User: The target is a universal stress protein from Sporomusaceae.

Target sequence: MIIIKPYQTILVPVDGSENSQSALAHAIYLAKQCNAALHLLHVVNLAAALSLSGYDQGHYSLLKEVQSALTETGNKVLNEAAAKIPAPVKHSISLEMGAPGQIIIDCADKCKAHLIVMGSRGLGPVKGLFMGSVSNHVMGQSPIPVLIVK

Starting minibinder sequence: DEDDLDKELEELVREFVKLLKKLLKADSDDAKKVMEKMEKIAMKMAKIAAENGDDEEAKQYYKLIEAVYAQAMELFDEKEGDEEEEVKED

Backbone model:
Amino acid sequence: MIIIKPYQTILVPVDGSENSQSALAHAIYLAKQCNAALHLLHVVNLAAALSLSGYDQGHYSLLKEVQSALTETGNKVLNEAAAKIPAPVKHSISLEMGAPGQIIIDCADKCKAHLIVMGSRGLGPVKGLFMGSVSNHVMGQSPIPVLIVK
Amino acid sequence: DEDDLDKELEELVREFVKLLKKLLKADSDDAKKVMEKMEKIAMKMAKIAAENGDDEEAKQYYKLIEAVYAQAMELFDEKEGDEEEEVKED
Repeated sequence: MIIIKPYQTILVPVDGSENSQSALAHAIYLAKQCNAALHLLHVVNLAAALSLSGYDQGHYSLLKEVQSALTETGNKVLNEAAAKIPAPVKHSISLEMGAPGQIIIDCADKCKAHLIVMGSRGLGPVKGLFMGSVSNHVMGQSPIPVLIVK
Repeated sequence: DEDDLDKELEELVREFVKLLKKLLKADSDDAKKVMEKMEKIAMKMAKIAAENGDDEEAKQYYKLIEAVYAQAMELFDEKEGDEEEEVKED
């Protein structure tokens, strides 16, 4: 017989997509059932852009503009997701920069999460061109349970 | 010419960032127009990246567009969802 610890902190990566909103809804339900807190995380993915900045300092201004815009919109995504959490469920938020899969795992450790609840895929910039590697990375590398919401 | 392509790509990314900021403040009708412009730019960047498959800089510019467009799509889905719900209830 395997006995698990109660879920006390649930990490929910959010990107604002319908898939991540569905994941948040499931996480809210679980938090109510378990008396757990939610930690909402948004990751700004600029890993590829960092390679560009290393080639030419002229692109540094462009990179900073992109980073500023993504940070602003990412904070809006986080605040709107948090507004959907009903008052009795405690929550916290964070915005991090880096490779989404690794940042999610690092964040789960930092906030001592017991469960990660996330969507099966994020949206690509053009539908159907870039999909799905973040949830695969998290499933493969996470030391804690991961609930994937389709 | 590599310099001309680089300048074109930089201009497209800067226009894309400007459109994202406009989307933050747009109502549903304006948001649709902004997204149409962003989609055209994203498709153009995808074509340039595909046509220049060995050009690492073109690929990196496209990844910048990918990051911005992901946020734009989320902002647009929120605005469109709210408007559709209001219309259907009427």

Model: All structures and binding effects described here are computed predictions, not experimental measurements.

User: The first step makes the binder replacements p.Glu10Gln in helix 1 and p.Glu74Gln in helix 3. What happens?

Model: Neither glutamate has assignable contacts, since the starting design cannot be placed reliably on the target. The modelled interface improves, making this the best design so far. Gln10 rests against target Leu62, while Gln74 meets target Asp15 and forms a backbone-to-backbone hydrogen bond with target Ser17. Removing a negative charge near that aspartate may help, though neither replacement is tested alone.

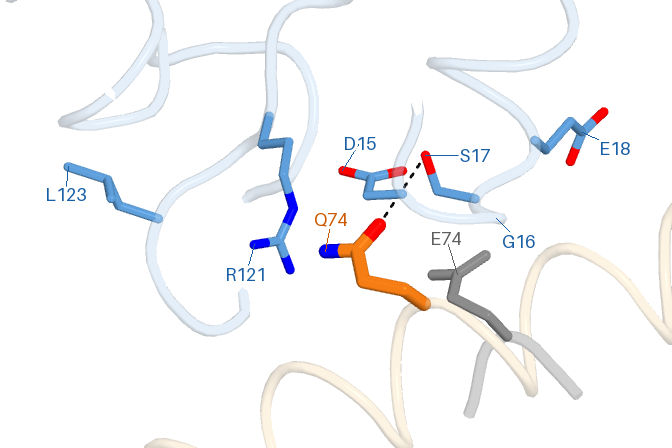
The p.Glu74Gln site near target Asp15 and Ser17, with the old side chain gray, the new one orange and target residues blue. Throughout, dashed lines are the polar contacts of just the one model drawn; some don't hold up in repeat predictions, and the text doesn't count them.

User: What about p.Leu20Tyr, p.Glu57Arg, p.Gln60Gly and p.Asp90Gln?

Model: Leu20 in helix 1 lies against target Ala69 and Thr73. In helix 3, Glu57 grazes target Leu52, Tyr55 and His59, while Gln60 contacts target Ser51 and Leu52, hydrogen-bonding to the serine. Loop residue Asp90 has no consistent partner. The variant comes out behind in the prediction and is dropped. It has no dependable placement, so contacts cannot identify the cause.

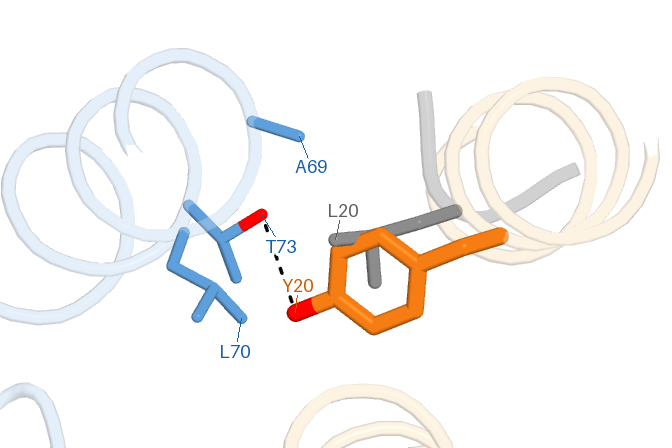
The p.Leu20Tyr site with target Ala69, Leu70 and Thr73.

User: How does p.Glu78Thr fare?

Model: Glu78 in helix 3 sits near the similarly charged target Glu80. The result is about level by the score, so glutamate stays. Threonine just brushes target Glu80, and relieving the repulsion apparently gains little here.

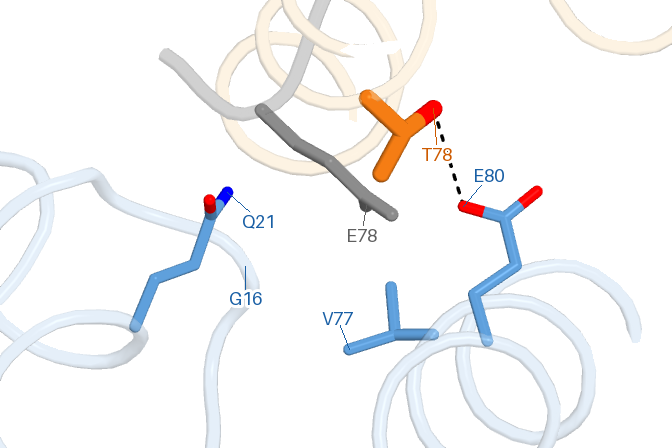
The p.Glu78Thr site with target Gln21, Val77 and Glu80.

User: And p.Ala70Tyr?

Model: Ala70 in helix 3 makes no lasting target contact. Tyrosine is superior by the score and is kept. Its longer side chain just reaches target Asp15, a contact too light to explain the gain convincingly.

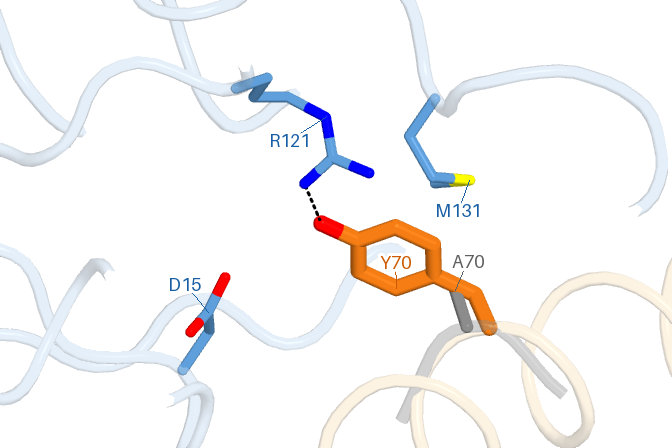
The p.Ala70Tyr site with target Asp15, Arg121 and Met131.

User: What follows from p.Lys21Arg, p.Leu24Val and p.Gln60Gly?

Model: In helix 1, Lys21 touches target Ala69 and Leu24 touches target Thr73. Gln60 still engages target Ser51 and Leu52. The combination comes out ahead in the prediction and is carried forward. Arg21 keeps the alanine contact and adds a salt bridge to target Glu72, while Val24 meets target Lys76. Gly60 loses the hydrogen bond and only skims target Ala49 and Leu52, but binder Leu64 gains packing against target Leu62 and Val66. The charge pair and hydrophobic packing could both contribute.

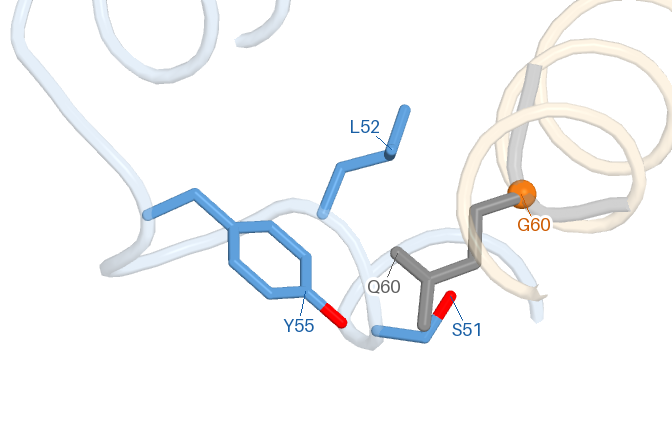
The p.Gln60Gly site with target Ser51, Leu52 and Tyr55.

User: What does p.Gln71Pro do?

Model: Gln71 in helix 3 hydrogen-bonds to the target's Asp15 backbone and His42, and lies against its Leu70 and Thr73. The modelled interface deteriorates sharply, so glutamine stays. The binder shifts, bringing Pro71 against target Leu123. Some new contacts form, but binder Tyr61, Leu64 and Gln74 lose their packing against target His59, Leu62 and Asp15, respectively. Proline cannot replace glutamine's hydrogen bonds and may distort the helix in this particular sequence.

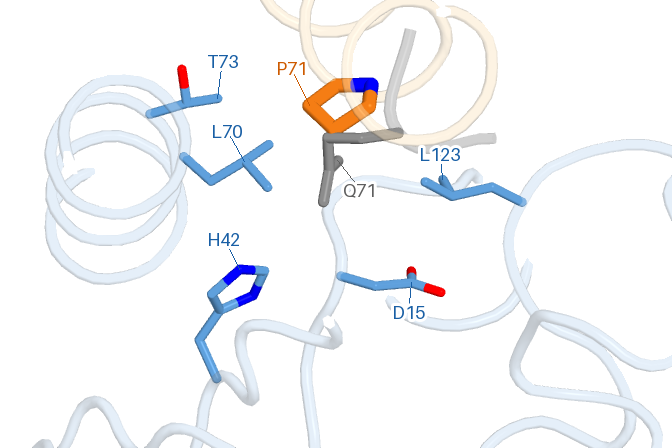
The p.Gln71Pro site with target Asp15, His42, Leu70 and Leu123.

User: How about p.Asp6Ser, p.Tyr61Phe and p.Leu64Tyr?

Model: Asp6 in helix 1 and Tyr61 in helix 3 both hydrogen-bond to target His59. Tyr61 also presses against target His59 and Leu62, and Leu64 sits among target Ala49, Leu62 and Val66. This variant is far inferior by the score and is discarded. No reliable pose emerges. Removing the hydroxyl at position 61, shortening residue 6 or crowding the leucine's hydrophobic site could each be responsible.

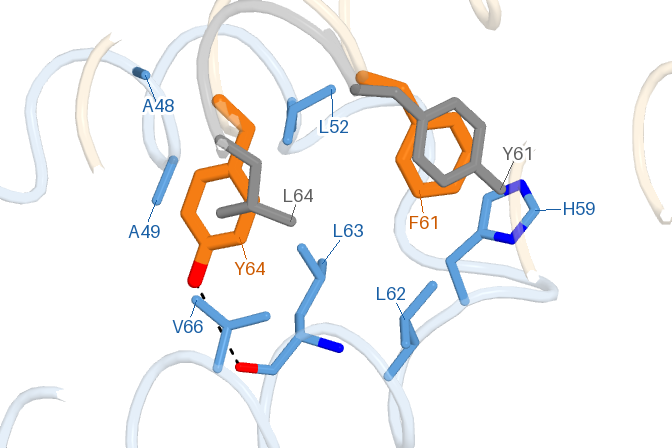
The p.Leu64Tyr and p.Tyr61Phe sites with target Ala49, His59, Leu62 and Val66.

User: The next step pairs p.Leu20Phe with p.Gln71Thr. What is the result?

Model: Leu20 touches target Ala69, and Gln71 has its hydrogen bonds to target Asp15 and His42. The pair comes out behind in the prediction and is not kept. Phe20 spreads across target Ala69, Leu70 and Thr73, but Thr71 retains only the contact with target Leu70. Binder Arg14, Val17 and Leu64 also lose packing along the target helix. These losses may outweigh the ring's wider reach.

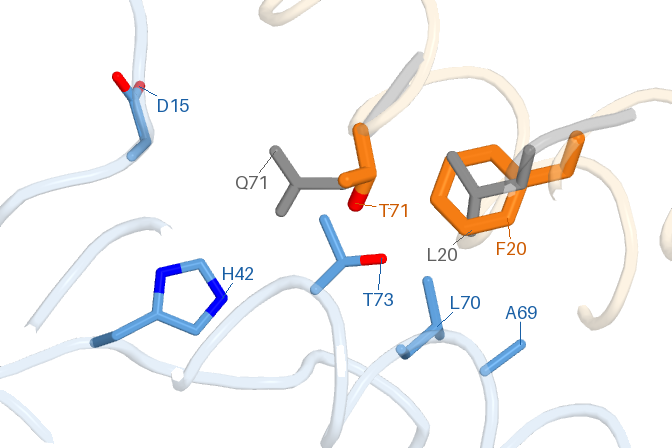
The p.Gln71Thr and p.Leu20Phe sites with target Asp15, His42, Ala69 and Leu70.

User: What happens with p.Leu64Lys and p.Tyr70Trp?

Model: Leu64 occupies the patch formed by target Ala49, Leu62 and Val66, while Tyr70 now leans on target Phe130. The modelled interface deteriorates severely, and neither replacement is retained. The binder's position becomes uncertain. Burying a charged lysine among nonpolar residues is a plausible cause, although the bulkier tryptophan may contribute.

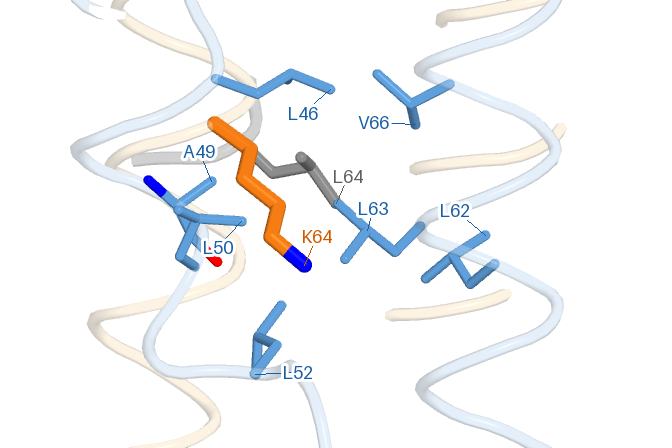
The p.Leu64Lys variant laid onto the earlier design's pose, with target Ala49, Leu62 and Val66.

User: And p.Gly60Trp?

Model: Gly60 makes only glancing contact with target Ala49 and Leu52. Tryptophan comes out ahead in the prediction and joins the best design so far. It hydrogen-bonds to the backbone of target Ala49 and nestles against target Ala49, Leu52, His59, Leu62's neighbor Leu63. The large indole probably fills a mostly hydrophobic space that glycine leaves open.

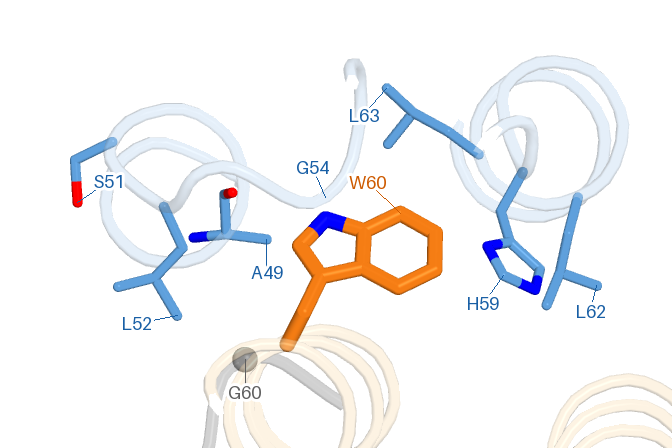
The p.Gly60Trp site with target Ala49, Leu52, His59 and Leu63.

User: What about p.Gly53Pro, p.Lys63Ala, p.Gln71Pro and p.Glu78Thr together?

Model: Loop residue Gly53 has no regular target partner. In helix 3, Lys63 touches target Ala48 and Ala49, Gln71 bonds to target Asp15 and His42, and Glu78 now touches target Ser17. The modelled interface improves, and all four are carried forward. Pro53 remains without a partner, Ala63 keeps both alanine contacts, and Pro71 grazes target Leu70. Thr78 meets target Ser17 and Glu18, while binder Gln74 gains target Gly122. Earlier, Pro71 alone does much harm and Thr78 alone changes little, so their effects seem to depend on the surrounding sequence. The contacts do not reveal why proline is now tolerated.

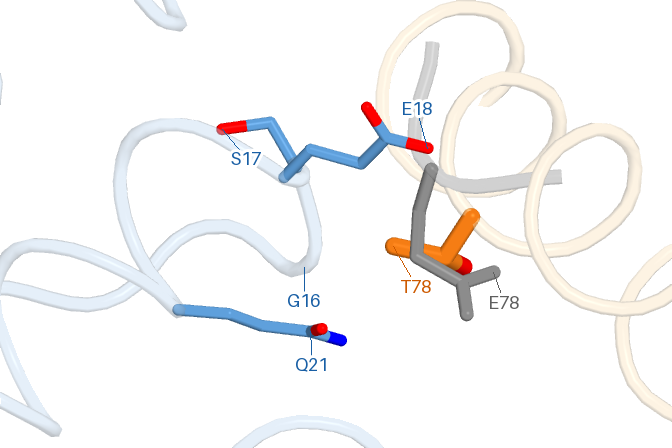
The p.Glu78Thr site with target Gly16, Ser17, Glu18 and Gln21.

User: How do p.Leu20Phe and p.Trp60Gly fare?

Model: Leu20 contacts target Ala69, while Trp60 now spans target Ala49, Leu52, Tyr55, His59 and Leu62. By the score, the pair is inferior and is set aside. Phe20 again adds target Leu70 and Thr73, but Gly60 merely brushes target Leu52 and His59. Losing the indole is the likely cost, given its earlier benefit as a single replacement.

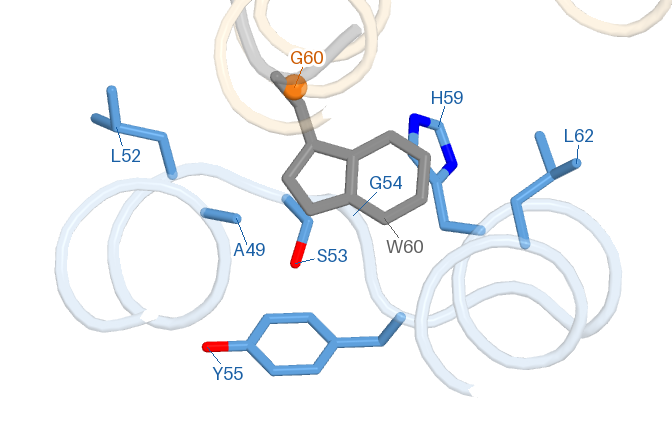
The p.Trp60Gly site with target Ala49, Leu52, Tyr55 and His59.

User: What comes of p.Glu57Arg, p.Ala67Asn and p.Leu75Phe?

Model: All lie in helix 3. Glu57 hydrogen-bonds to target His59, Ala67 lightly contacts target Asn45, Leu46 and Leu70, and Leu75 rests on target Thr73. The variant comes out far behind in the prediction and is dropped. Arg57 trades the hydrogen bond for contact with target Tyr55, Asn67 skims target Asn45, and Phe75 reaches target Gly16, Lys76 and Val77. Binder Trp60 and Leu64 both lose target Leu62, suggesting that the larger side chains together disturb the central packing.

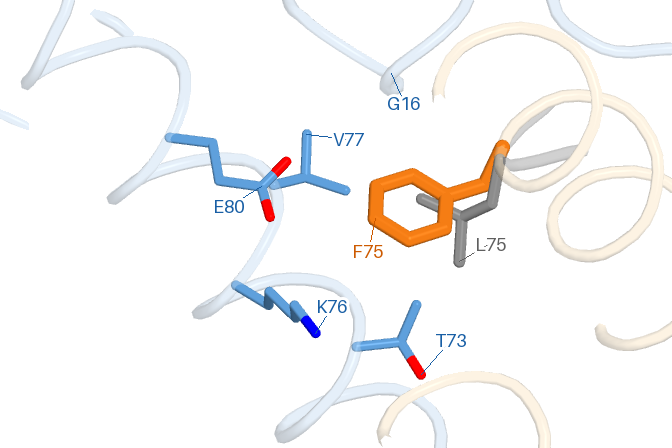
The p.Leu75Phe site with target Gly16, Thr73, Lys76 and Val77.

User: And p.Ala67Pro alone?

Model: Ala67 sits just within reach of target Asn45, Leu46 and Leu70. The modelled interface deteriorates greatly, so alanine stays. Pro67 grazes only target Asn45, and the binder shifts, separating its Gln10 from target Leu62 and its Gln74 from target Asp15 and Ser17. Proline lacks the backbone hydrogen that a helix uses for bonding, so it may bend helix 3 here.

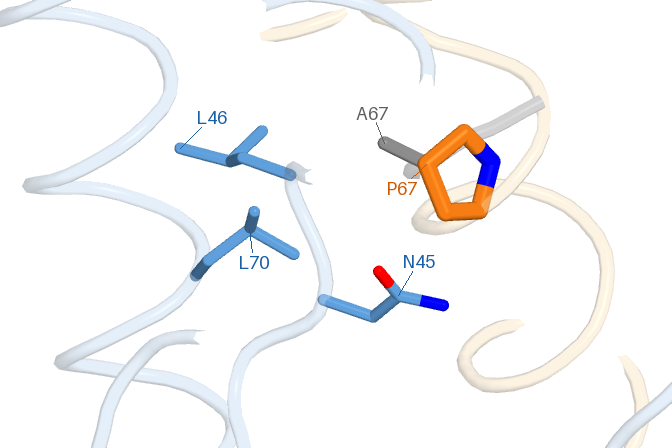
The p.Ala67Pro site with target Asn45, Leu46 and Leu70.

User: What do p.Val24Leu, p.Glu56Lys and p.Tyr61Arg do?

Model: Val24 contacts target Thr73 and Lys76, and Glu56 in helix 3 skirts the target loop from Leu52 to Gly54. Tyr61 engages target His59 and Leu62. This step is inferior by the score and is not adopted. Leu24 still touches target Thr73 and makes a backbone hydrogen bond to target Lys76, but neither Lys56 nor Arg61 finds a stable partner. Losing tyrosine's packing and hydrogen bond may matter, though its share is not isolated.

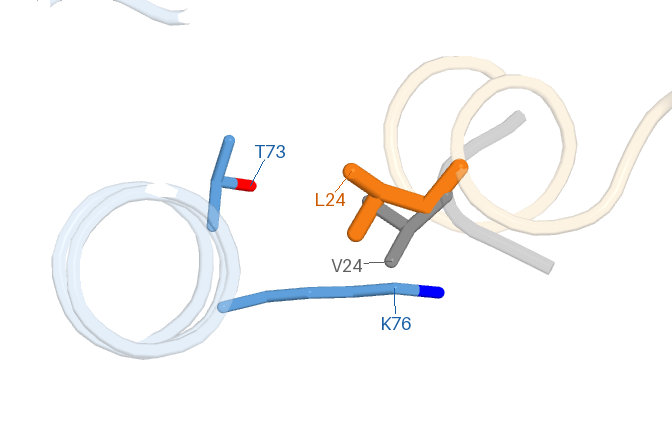
The p.Val24Leu site with target Thr73 and Lys76.

User: How about p.Val17Ile, p.Trp60Gly, p.Leu75Ile and p.Thr78Asn?

Model: Val17 in helix 1 touches target Val66, and Trp60 fills the site around target Ala49 and His59. Leu75 meets target Thr73, and Thr78 meets target Ser17 and Glu18. The set comes out behind in the prediction, leaving the best design so far unchanged. Ile17 adds target Glu65 and Ala69, and Asn78 hydrogen-bonds to target Gln21, but Gly60 and Ile75 make only faint contacts. The additions probably cannot offset the missing tryptophan.

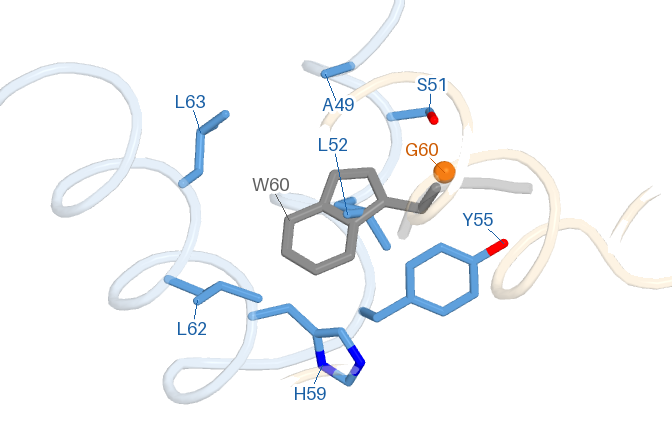
The p.Trp60Gly site with target Ala49, Ser51, Leu52 and His59.

User: What does p.Asp6Asn do?

Model: Asp6 hydrogen-bonds to target His59. The prediction is essentially unchanged, and aspartate is retained. Asn6 has no persistent contact, and binder Tyr61 loses its packing against target His59, while binder Tyr69 gains target Pro125. The hydrogen bond from position 6 therefore seems dispensable.

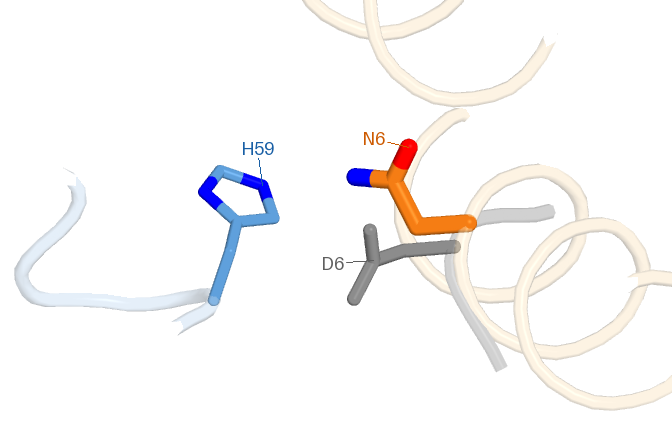
The p.Asp6Asn site with target His59.

User: And p.Leu20Phe by itself?

Model: Leu20 lies against target Ala69. The two designs are roughly tied by the score, so leucine stays. Phe20 adds target Leu70 and Thr73, but binder Trp60, Tyr61 and Gln74 lose some packing, perhaps cancelling the gain. This suggests that the earlier setbacks involving Phe20 owe more to the accompanying replacements.

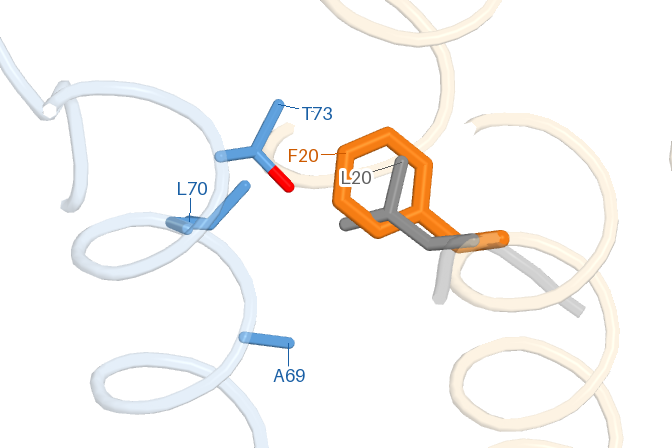
The p.Leu20Phe site with target Ala69, Leu70 and Thr73.

User: What happens with p.Asp6Gly, p.Glu57Met and p.Leu75Asp?

Model: Asp6 and Glu57 hydrogen-bond to target His59, and Leu75 rests against target Thr73. The variant is greatly inferior by the score and is rejected. It cannot be positioned with confidence. Glycine may loosen helix 1, methionine cannot reproduce glutamate's hydrogen bonding, and aspartate puts charge at a packing position, but these effects cannot be separated.

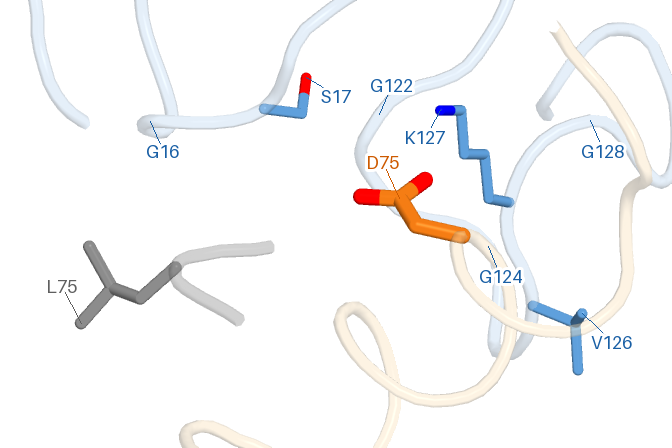
The p.Leu75Asp variant laid onto the earlier design's pose, with target Gly16, Ser17, Gly122 and Lys127.

User: Which design is best overall, and what does this target want from a binder?

Model: The best is the design completed by p.Gly53Pro, p.Lys63Ala, p.Gln71Pro and p.Glu78Thr. It also carries Gln10, Arg21, Val24, Trp60, Tyr70 and Gln74 from earlier steps. It comes out far ahead of the start, with a confidently predicted interface.

Final sequence: DEDDLDKELQELVREFVKLLRKLVKADSDDAKKVMEKMEKIAMKMAKIAAENPDDEEAKWYYALIEAVYYPAMQLFDTKEGDEEEEVKED

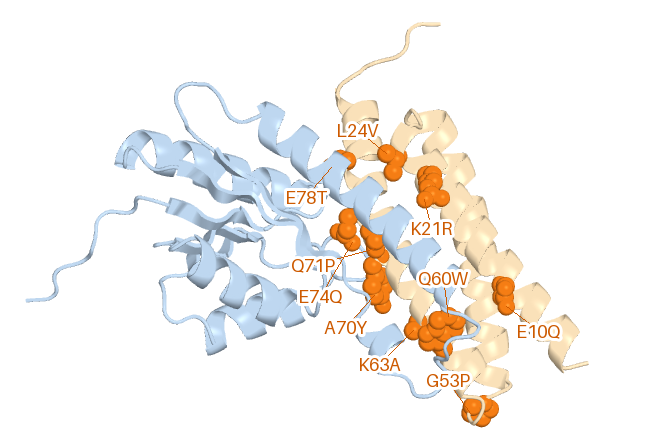
The whole final complex, with the target pale blue, the binder pale orange and side chains that differ from the start as orange spheres.

The predictions favor a hydrophobic center on binder helix 3, with a large aromatic at position 60, tyrosine at 61 and leucine at 64 covering target Ala49, Leu52, His59, Leu62 and Val66. Of these, Trp60 has the most direct support. Small alanines fit at 63 and 67, and tyrosine is preferred to alanine at 70.

On helix 1, they favor nonpolar residues at 13, 17, 20 and 24 along the target helix, with Arg14 and Arg21 pairing with target Glu65 and Glu72. Neutral glutamines at 10 and 74 are jointly preferred to glutamates. Toward the edges, binder Glu57 bonds to target His59, Leu75 covers target Thr73, Asp77 pairs with target Lys127, and Thr78 meets target Ser17 and Glu18.

The predictions disfavor removing Trp60 or placing proline at 67, while proline at 71 is tolerated only alongside other changes. Combined replacements also caution against charge at 61, 64 or 75 and extra bulk at 64. Added contacts, as with Phe20, seem to offer little when packing is lost elsewhere.